# Fitting a nanobody to the strands of a bacterial amino acid-binding protein

A surface that mixes hydrophobic and charged side chains poses a particular problem: a binder must cover the nonpolar groups without stripping water from charges for which it offers no partner. The site considered here, on a bacterial amino acid-binding protein, is such a surface, formed by β-strands and nearby loops.

The target sequence, possibly a single domain of the protein, is: MKIKQVSIFIENKAGTLSAPCKLLSDAGINIVTLCLADTNDFGIMRLIVKDWQKAKKLLESKDYAVKITDVVAIEVEDRPGGLASILSVLEKSKLNVEYMYAFTSGKNGRAVLVFCFENPDEAVQILSSKGINVLGETHIFQK

The starting binder is a nanobody of 113 residues: QVQLQESGGGLVQAGGSLRLSCAASGNTFNLYIMGWYRQAPGKEREFVAAIDRFDFAKYADSVKGRFTISRDNAKNTVYLQMNSLKPEDTAVYYCASMTRSYWGQGTQVTVSS

A model of the two together, with the target as the first chain:
Amino acid sequence: MKIKQVSIFIENKAGTLSAPCKLLSDAGINIVTLCLADTNDFGIMRLIVKDWQKAKKLLESKDYAVKITDVVAIEVEDRPGGLASILSVLEKSKLNVEYMYAFTSGKNGRAVLVFCFENPDEAVQILSSKGINVLGETHIFQK
Amino acid sequence: QVQLQESGGGLVQAGGSLRLSCAASGNTFNLYIMGWYRQAPGKEREFVAAIDRFDFAKYADSVKGRFTISRDNAKNTVYLQMNSLKPEDTAVYYCASMTRSYWGQGTQVTVSS
């Protein structure tokens, strides 16, 4: 139960963050969440969108370098210690996290985190076996 | 605090290949995105290729399909494999941190027709 992340390689100049967002918006593609892994000159914009195939095609048509990555969405308690509890499970399970970021909202006092694991299939299997709620596309894009 | 040293430049005939290397030394924590620029005589320095630490790469249109950037994070080294070289590729090639805080001294690539 993995989801697709769309990554674009951008130059870090005025307008370079807004341009791809406007392109997607004009095509009716909603960005569910994002993160920017950045340096002074370049950055990697990481996006979660419902129709990732359409987003990829559109961005490539405008000469963006695009990468699709399998990531894992995990529901956590939105309270003190919720993240720490999940990170403790990951550490004990020896799951290597490459990076993570959060959605801005969840449901019923719970938050959603997106993780990039070195081995996402192994991560899904282990986390599910421990009763951690791994969310699929139907849950992530439900609205 | 980071020193970048390019190597592998030289003279090559059109259609030939060269492989550039860039070794980084010193405090290398800041090398998340690395890449190559080039400057031909009388022209502005131009972007060639960049790579993040997860091997996600971006290329200038003029080199796409002919050049391949790669990195070995364990060796703090970035490579540029240049195939199907053209006289227009003649330039001094610079390795850079994409923060533009650190630059190498450059290596000359000359492509003869």
């Amino acid at each position: 139960m993995k989801i697709k992340q769309v990554s674009i390689f951008i130059e870090n100049k005025a307008g370079t963050l807004s341009a791809p967002c406007k392109l997607l918006s004009d095509a009716g593609i909603n960005i569910v969440t994002l993160c920017l892994a950045d340096t002074n000159d370049f950055g990697i914009m990481r996006l979660i969108v419902k129709d990732w195939q359409k987003a990829k095609k559109l961005l490539e048509s405008k000469d963006y370098a695009v990468k699709i990555t399998d990531v894992v969405a995990i529901e956590v308690e939105d309270r003190p210690g919720g993240l720490a509890s999940i990170l403790s499970v990951l550490e004990k399970s020896k799951l290597n996290v490459e990076y993570m970021y959060a959605f801005t909202s969840g449901k019923n006092g719970r938050a959603v985190l997106v993780f990039c694991f070195e081995n996402p299939d192994e991560a899904v299997q282990i986390l599910s076996s421990k009763g951690i709620n791994v969310l699929g596309e139907t849950h992530i894009f439900q609205k | 605090q980071v020193q970048l040293q390019e190597s592998g430049g030289g003279l090559v005939q059109a259609g030939g290949s060269l492989r550039l290397s860039c070794a980084a030394s010193g405090n290398t924590f800041n090398l998340y995105i690395m890449g190559w620029y080039r400057q031909a005589p009388g022209k502005e320095r131009e972007f060639v290729a960049a790579i993040d630490r997860f091997d996600f790469a971006k290329y200038a249109d003029s080199v796409k399909g002919r050049f391949t950037i790669s990195r070995d994070n364990a060796k703090n080294t970035v490579y540029l494999q240049m195939n199907s070289l053209k006289p227009e590729d003649t330039a001094v090639y610079y390795c850079a941190s994409m923060t533009r805080s650190y630059w190498g001294q450059g290596t000359q690539v000359t492509v003869s027709s």

Numbering is sequential along each chain and follows no antibody scheme. All structures and outcomes are computed, and none is measured by experiment.

In the starting model, binder Phe56 in CDR2 lies against a patch formed by target Ser7, Ile8, Phe9, Ile44, Ala65, Val66 and Lys67. Binder Ile33, Phe47, Lys58 and Met98 gather around target Phe42. Each mutant is made from the running best and compared with it, and every edit is to the binder.

1. Tyr32Val in CDR1, with Asp52Ser and Phe56Tyr in CDR2, ranks far worse than the starting design. Tyr32 only grazes target Thr39, and Asp52 target Phe9 and Ile44, whereas Phe56 is extensively packed. An added hydroxyl may be costly to bury there, but the mutant has no reliable pose and the three edits cannot be separated.

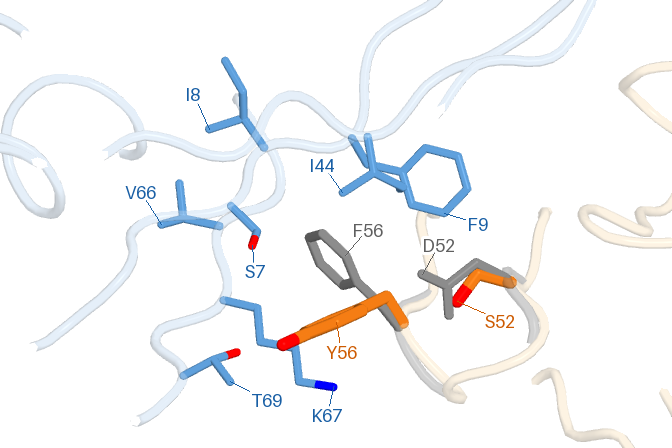
Binder edits Phe56Tyr and Asp52Ser are overlaid on the earlier pose near target Phe9, Ile44 and Lys67, with old side chains gray, new ones orange and target residues blue. Throughout, dashed lines are the polar contacts of just the one model drawn; only those that persist from model to model count as bonds in the text.

2. With Phe56Met and the CDR3 edit Arg100Tyr, the modelled interaction gets much weaker. Arg100 has no lasting contact to lose, so suspicion falls on exchanging a rigid ring for a flexible chain beside target Phe9 and Ile44. No dependable structure is available to test this inference.

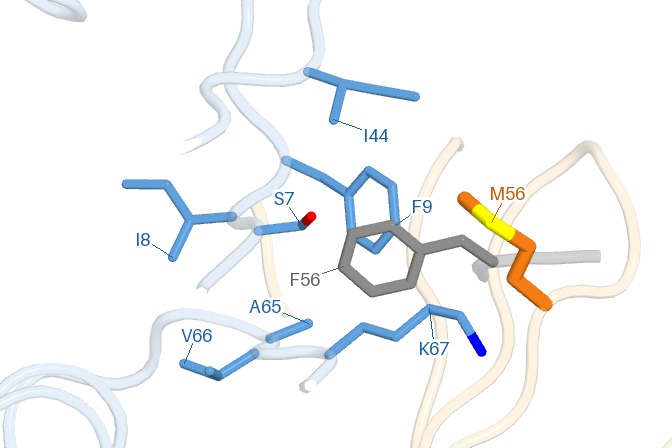
Binder Phe56Met is shown among target Ser7, Phe9, Ile44 and Val66.

3. Phe56Leu alone ranks worse. Leucine remains hydrophobic but offers less surface than phenylalanine, and in this sequence it may cover the patch around target Phe9 less well. Its own contacts are uncertain.

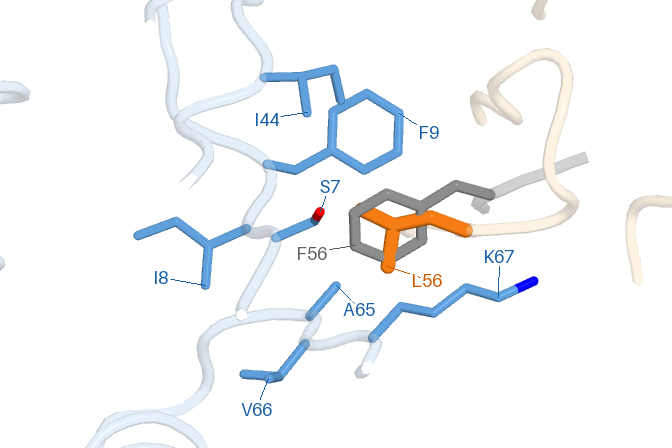
Binder Phe56Leu appears against target Ile8, Phe9, Ile44 and Ala65.

4. Asp52Glu alone is less likely to bind, by the model. The edit keeps the charge and lengthens by one methylene a side chain that only brushes target Phe9 and Ile44. Those light contacts do not explain the loss, and the mutant cannot be placed reliably.

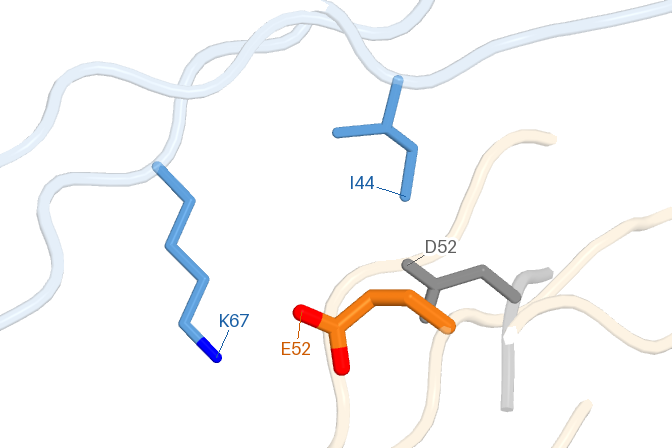
Binder Asp52Glu is drawn with target Ile44 and Lys67.

5. Phe54Pro and Ala57Ile in CDR2, together with Met98Ala in CDR3, weaken the modelled interaction. Phe54 rests on target Glu98 and Tyr99 and makes a backbone hydrogen bond to target Lys67, while Ala57 is barely engaged. Proline could distort the loop, and alanine could forfeit the packing of Met98 on target Phe42, but the new geometry is unresolved.

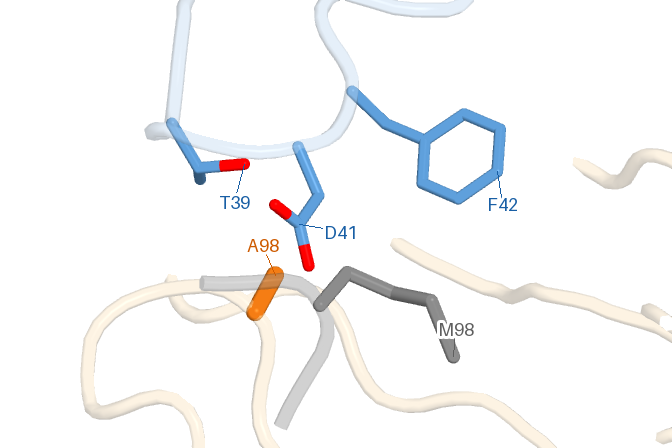
Binder Met98Ala is overlaid on the earlier pose beside target Thr39, Asp41 and Phe42.

6. Asp52Glu, Phe56Leu and Lys58Gly, all in CDR2, together rank better, and this mutant becomes the running best. Glu52 now packs against target Ile44, Leu56 meets the same residues as Phe56 did, and Gly58 only skims target Phe9, where lysine lay across Phe9 and Phe42. The pose shifts, bringing framework Tyr37 and Phe47 onto target Asp41 and binder Phe54 onto target Thr69. Phe54 loses its backbone hydrogen bond, and binder Ile33 leaves target Phe9 and Thr39. Since the first two edits each rank worse alone, their value appears to depend on context. Removing the lysine side chain may permit a pose that suits them, although Lys58Gly is not tested alone.

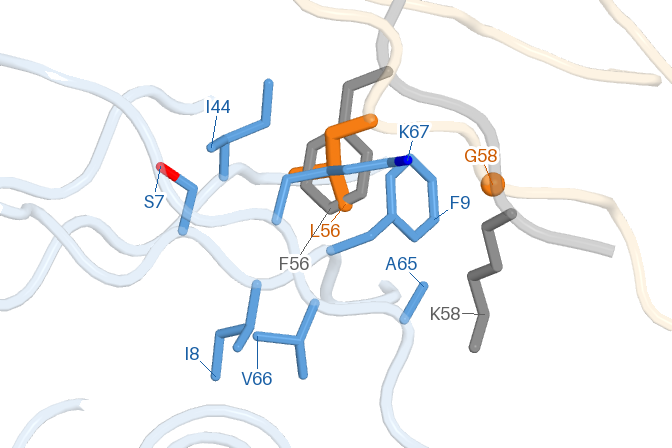
Binder Phe56Leu and Lys58Gly are shown with target Ser7, Phe9, Ile44 and Lys67.

7. Leu56Val, Ala57Val and Gly58Ala make the nanobody much less likely to bind, by the model, and leave its placement uncertain. The shorter, β-branched Val56 may fail to span the patch that leucine covers. Alanine at 58 also adds a methyl group near target Phe9 and restricts the backbone.

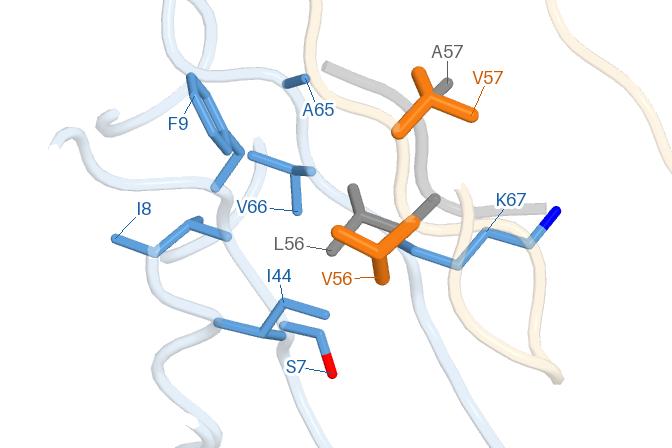
Binder Leu56Val and Ala57Val appear near target Phe9, Ile44, Ala65 and Val66.

8. The CDR2 pair Gly58Tyr and Tyr59Phe ranks far worse. Both original residues touch target Phe9 lightly, and Tyr59 also grazes target Glu11. A ring at 58 may obstruct the shifted pose, though without a trustworthy structure the lost hydroxyl at 59 cannot be excluded as a cause.

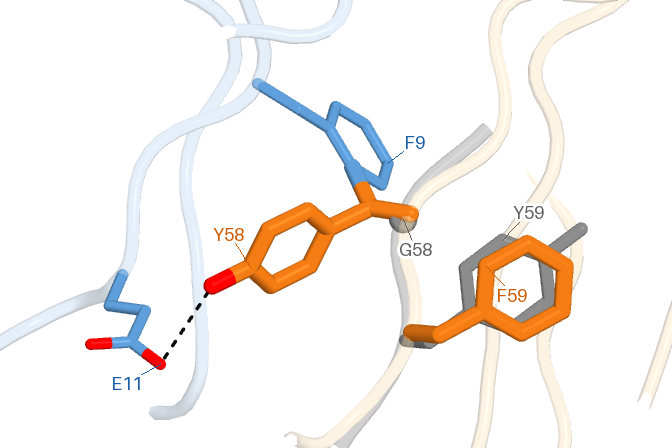
Binder Gly58Tyr and Tyr59Phe are drawn beside target Phe9 and Glu11.

9. Tyr32Trp with Leu56Glu greatly weakens the modelled interaction. In the running best, Tyr32 leans on target Tyr99 and Leu56 covers target Phe9 and Ile44. Burying a carboxylate on that nonpolar surface is a plausible cost, and the larger indole may add another, but the model settles on no clear arrangement.

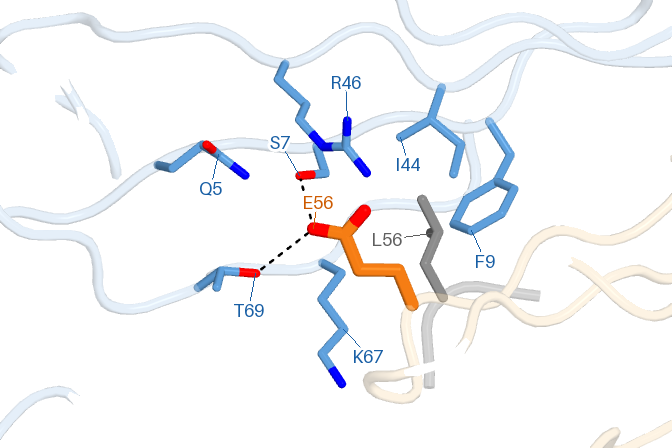
Binder Leu56Glu is shown among target Ser7, Phe9, Ile44, Arg46 and Lys67.

10. Ala50Phe in CDR2, combined with the reversions Glu52Asp and Leu56Phe, ranks far worse. Ala50 already sits against target Phe42, so a phenyl ring may not fit, and the shorter aspartate may lose contact with target Ile44. The mutant's pose is too uncertain to confirm either idea.

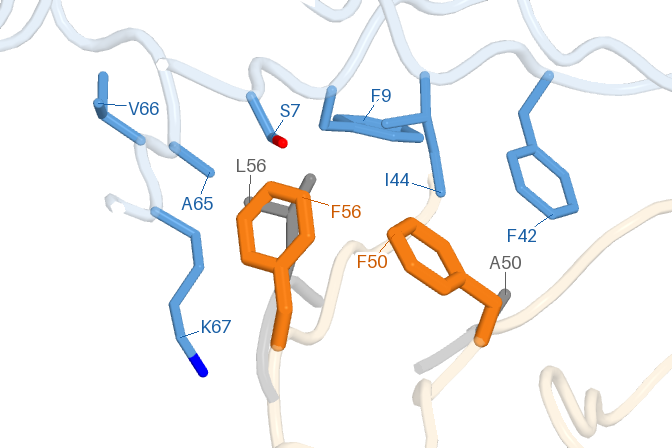
Binder Leu56Phe and Ala50Phe appear with target Phe9, Phe42 and Ile44.

11. Phe54Thr alone makes the modelled interaction stronger and is carried forward. The ring's packing on target Thr69, Glu98 and Cys116 gives way to slight contact with target Lys67 and Thr69. The gains lie elsewhere: binder Tyr32 reaches target Glu98, and binder Glu52 forms a salt bridge with target Arg46. A small polar residue may suit this partly charged edge and let its neighbours settle closer.

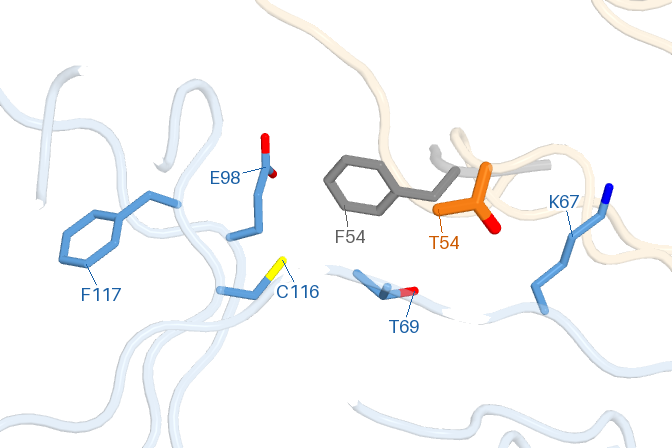
Binder Phe54Thr is drawn near target Lys67, Thr69, Glu98 and Cys116.

12. Phe29Lys and Tyr32Leu in CDR1 rank better, and both join the running best. Phe29 has no stable contact, whereas Lys29 just reaches target Asn96 and Glu118. Leu32 keeps contact with target Glu98 but releases target Tyr99, and binder Arg53 gains packing against that glutamate. Added positive charge and reduced bulk could each suit this acidic region, so neither edit takes sole credit.

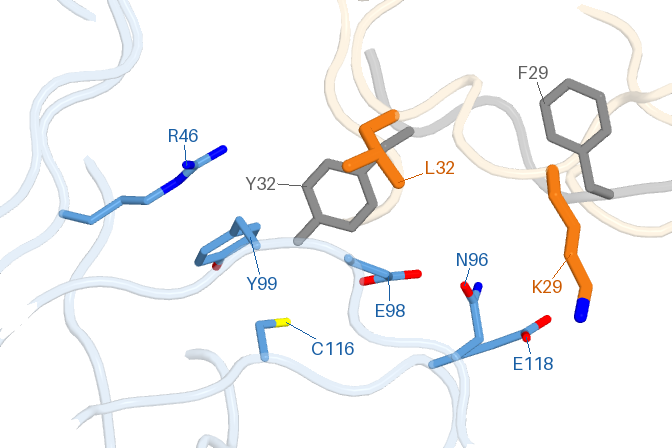
Binder Tyr32Leu and Phe29Lys are shown with target Asn96, Glu98, Tyr99 and Glu118.

13. By the model, Ala57Tyr is much less likely to bind. Like alanine, tyrosine only brushes target Phe9 and Ala65. Framework Phe47 gains contact with target Phe9, but framework Lys64 loses its salt bridge to target Glu11, which suggests that the added bulk acts indirectly.

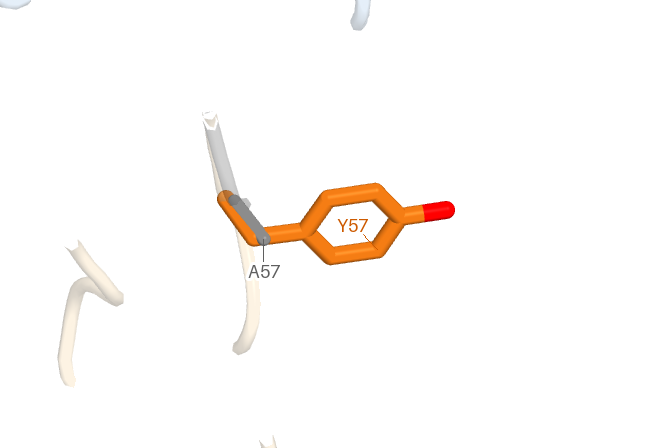
Binder Ala57Tyr is shown with no target residue close enough to draw.

14. Glu52Ala with Gly58Asp ranks far worse and yields no credible pose. Alanine cannot keep the salt bridge to target Arg46 and offers less surface to target Ile44, while aspartate brings a charge near target Phe9. Either change could account for the decline.

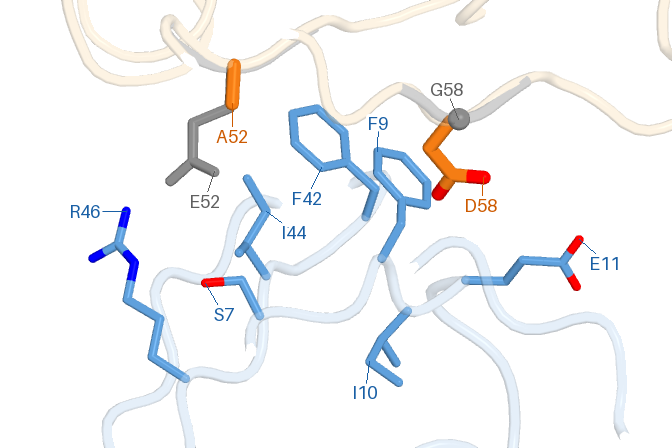
Binder Glu52Ala and Gly58Asp are overlaid on the earlier pose near target Phe9, Glu11, Ile44 and Arg46.

15. Under Ile33Val, Ala50Ile and Thr54Val, the modelled interaction becomes much weaker. Val33 in CDR1 retains target Phe42 but loses Ile44, Ile50 meets the same target Phe9 and Phe42 as alanine does, and Val54 has no persistent contact. Binder Asp55 gains a salt bridge to target Lys67, yet binder Arg53 and Leu56 lose packing on target Glu98 and Ile8 respectively, and the bridge to target Glu11 breaks. Altered bulk at the centre may thus unsettle the edges.

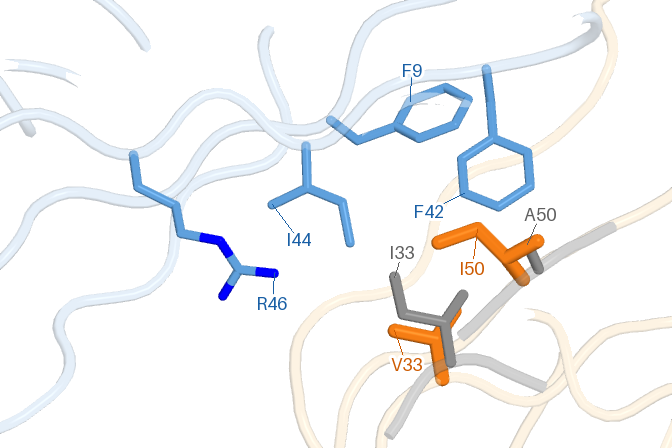
Binder Ala50Ile and Ile33Val appear against target Phe9, Phe42, Ile44 and Arg46.

16. Lys29Arg, Thr54Pro and Ala57Thr rank worse. Arg29 grazes target Asn96 but no longer Glu118, Pro54 presses on target Lys67, and Thr57 keeps alanine's light contacts. Binder Leu32 and Phe47 gain target Tyr99 and Phe9 respectively, but Leu56 loses target Ile8 and Phe9, and Arg53 its packing on target Glu98. These losses may outweigh the gains.

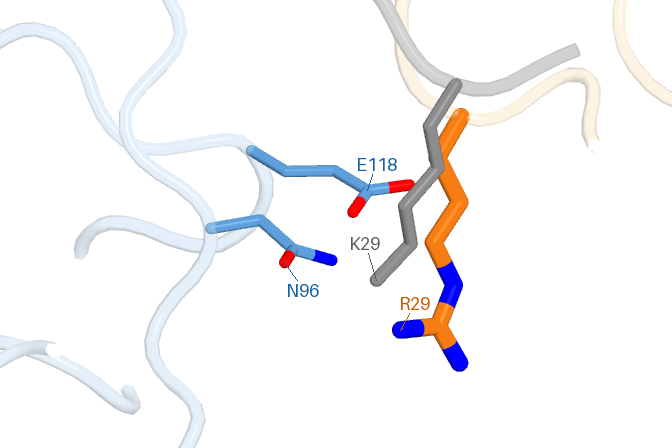
Binder Lys29Arg is drawn beside target Asn96 and Glu118.

The best design overall is mutant 12, which carries Phe29Lys, Tyr32Leu, Asp52Glu, Phe54Thr, Phe56Leu and Lys58Gly. It ranks far better than the start, and its interface is predicted with moderate confidence.

Its sequence is: QVQLQESGGGLVQAGGSLRLSCAASGNTKNLLIMGWYRQAPGKEREFVAAIERTDLAGYADSVKGRFTISRDNAKNTVYLQMNSLKPEDTAVYYCASMTRSYWGQGTQVTVSS

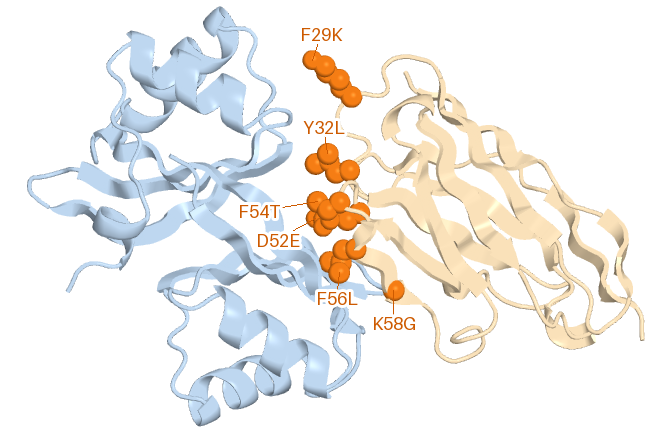
The whole final complex is shown with the target pale blue, the binder pale orange and the side chains that differ from the start as orange spheres.

For this target, the predictions favor a hydrophobic centre of closely matched size. Binder Leu56 spans the patch around target Phe9 and Ile44, while binder Ile33, Phe47, Ala50 and Met98 surround target Phe42. Leu56 and Glu52 are favored in combination with Gly58, although neither helps the starting design alone.

Around that centre, the predictions favor complementary polar partners. Binder Glu52, Arg53 and Lys64 form salt bridges with target Arg46, Glu98 and Glu11 respectively, and binder Tyr37 hydrogen-bonds to target Asp41. Binder Asp61 remains near target Glu11, a possible repulsion left untested. Threonine is preferred to phenylalanine at 54, and Lys29 with Leu32 to the original aromatic pair.

The clearest edit to avoid is tyrosine at 57. On the less direct evidence of combined edits, the predictions also disfavor bulk at 50, a shorter side chain at 33 or 52, valine or a polar group at 56, and the replacement of Gly58.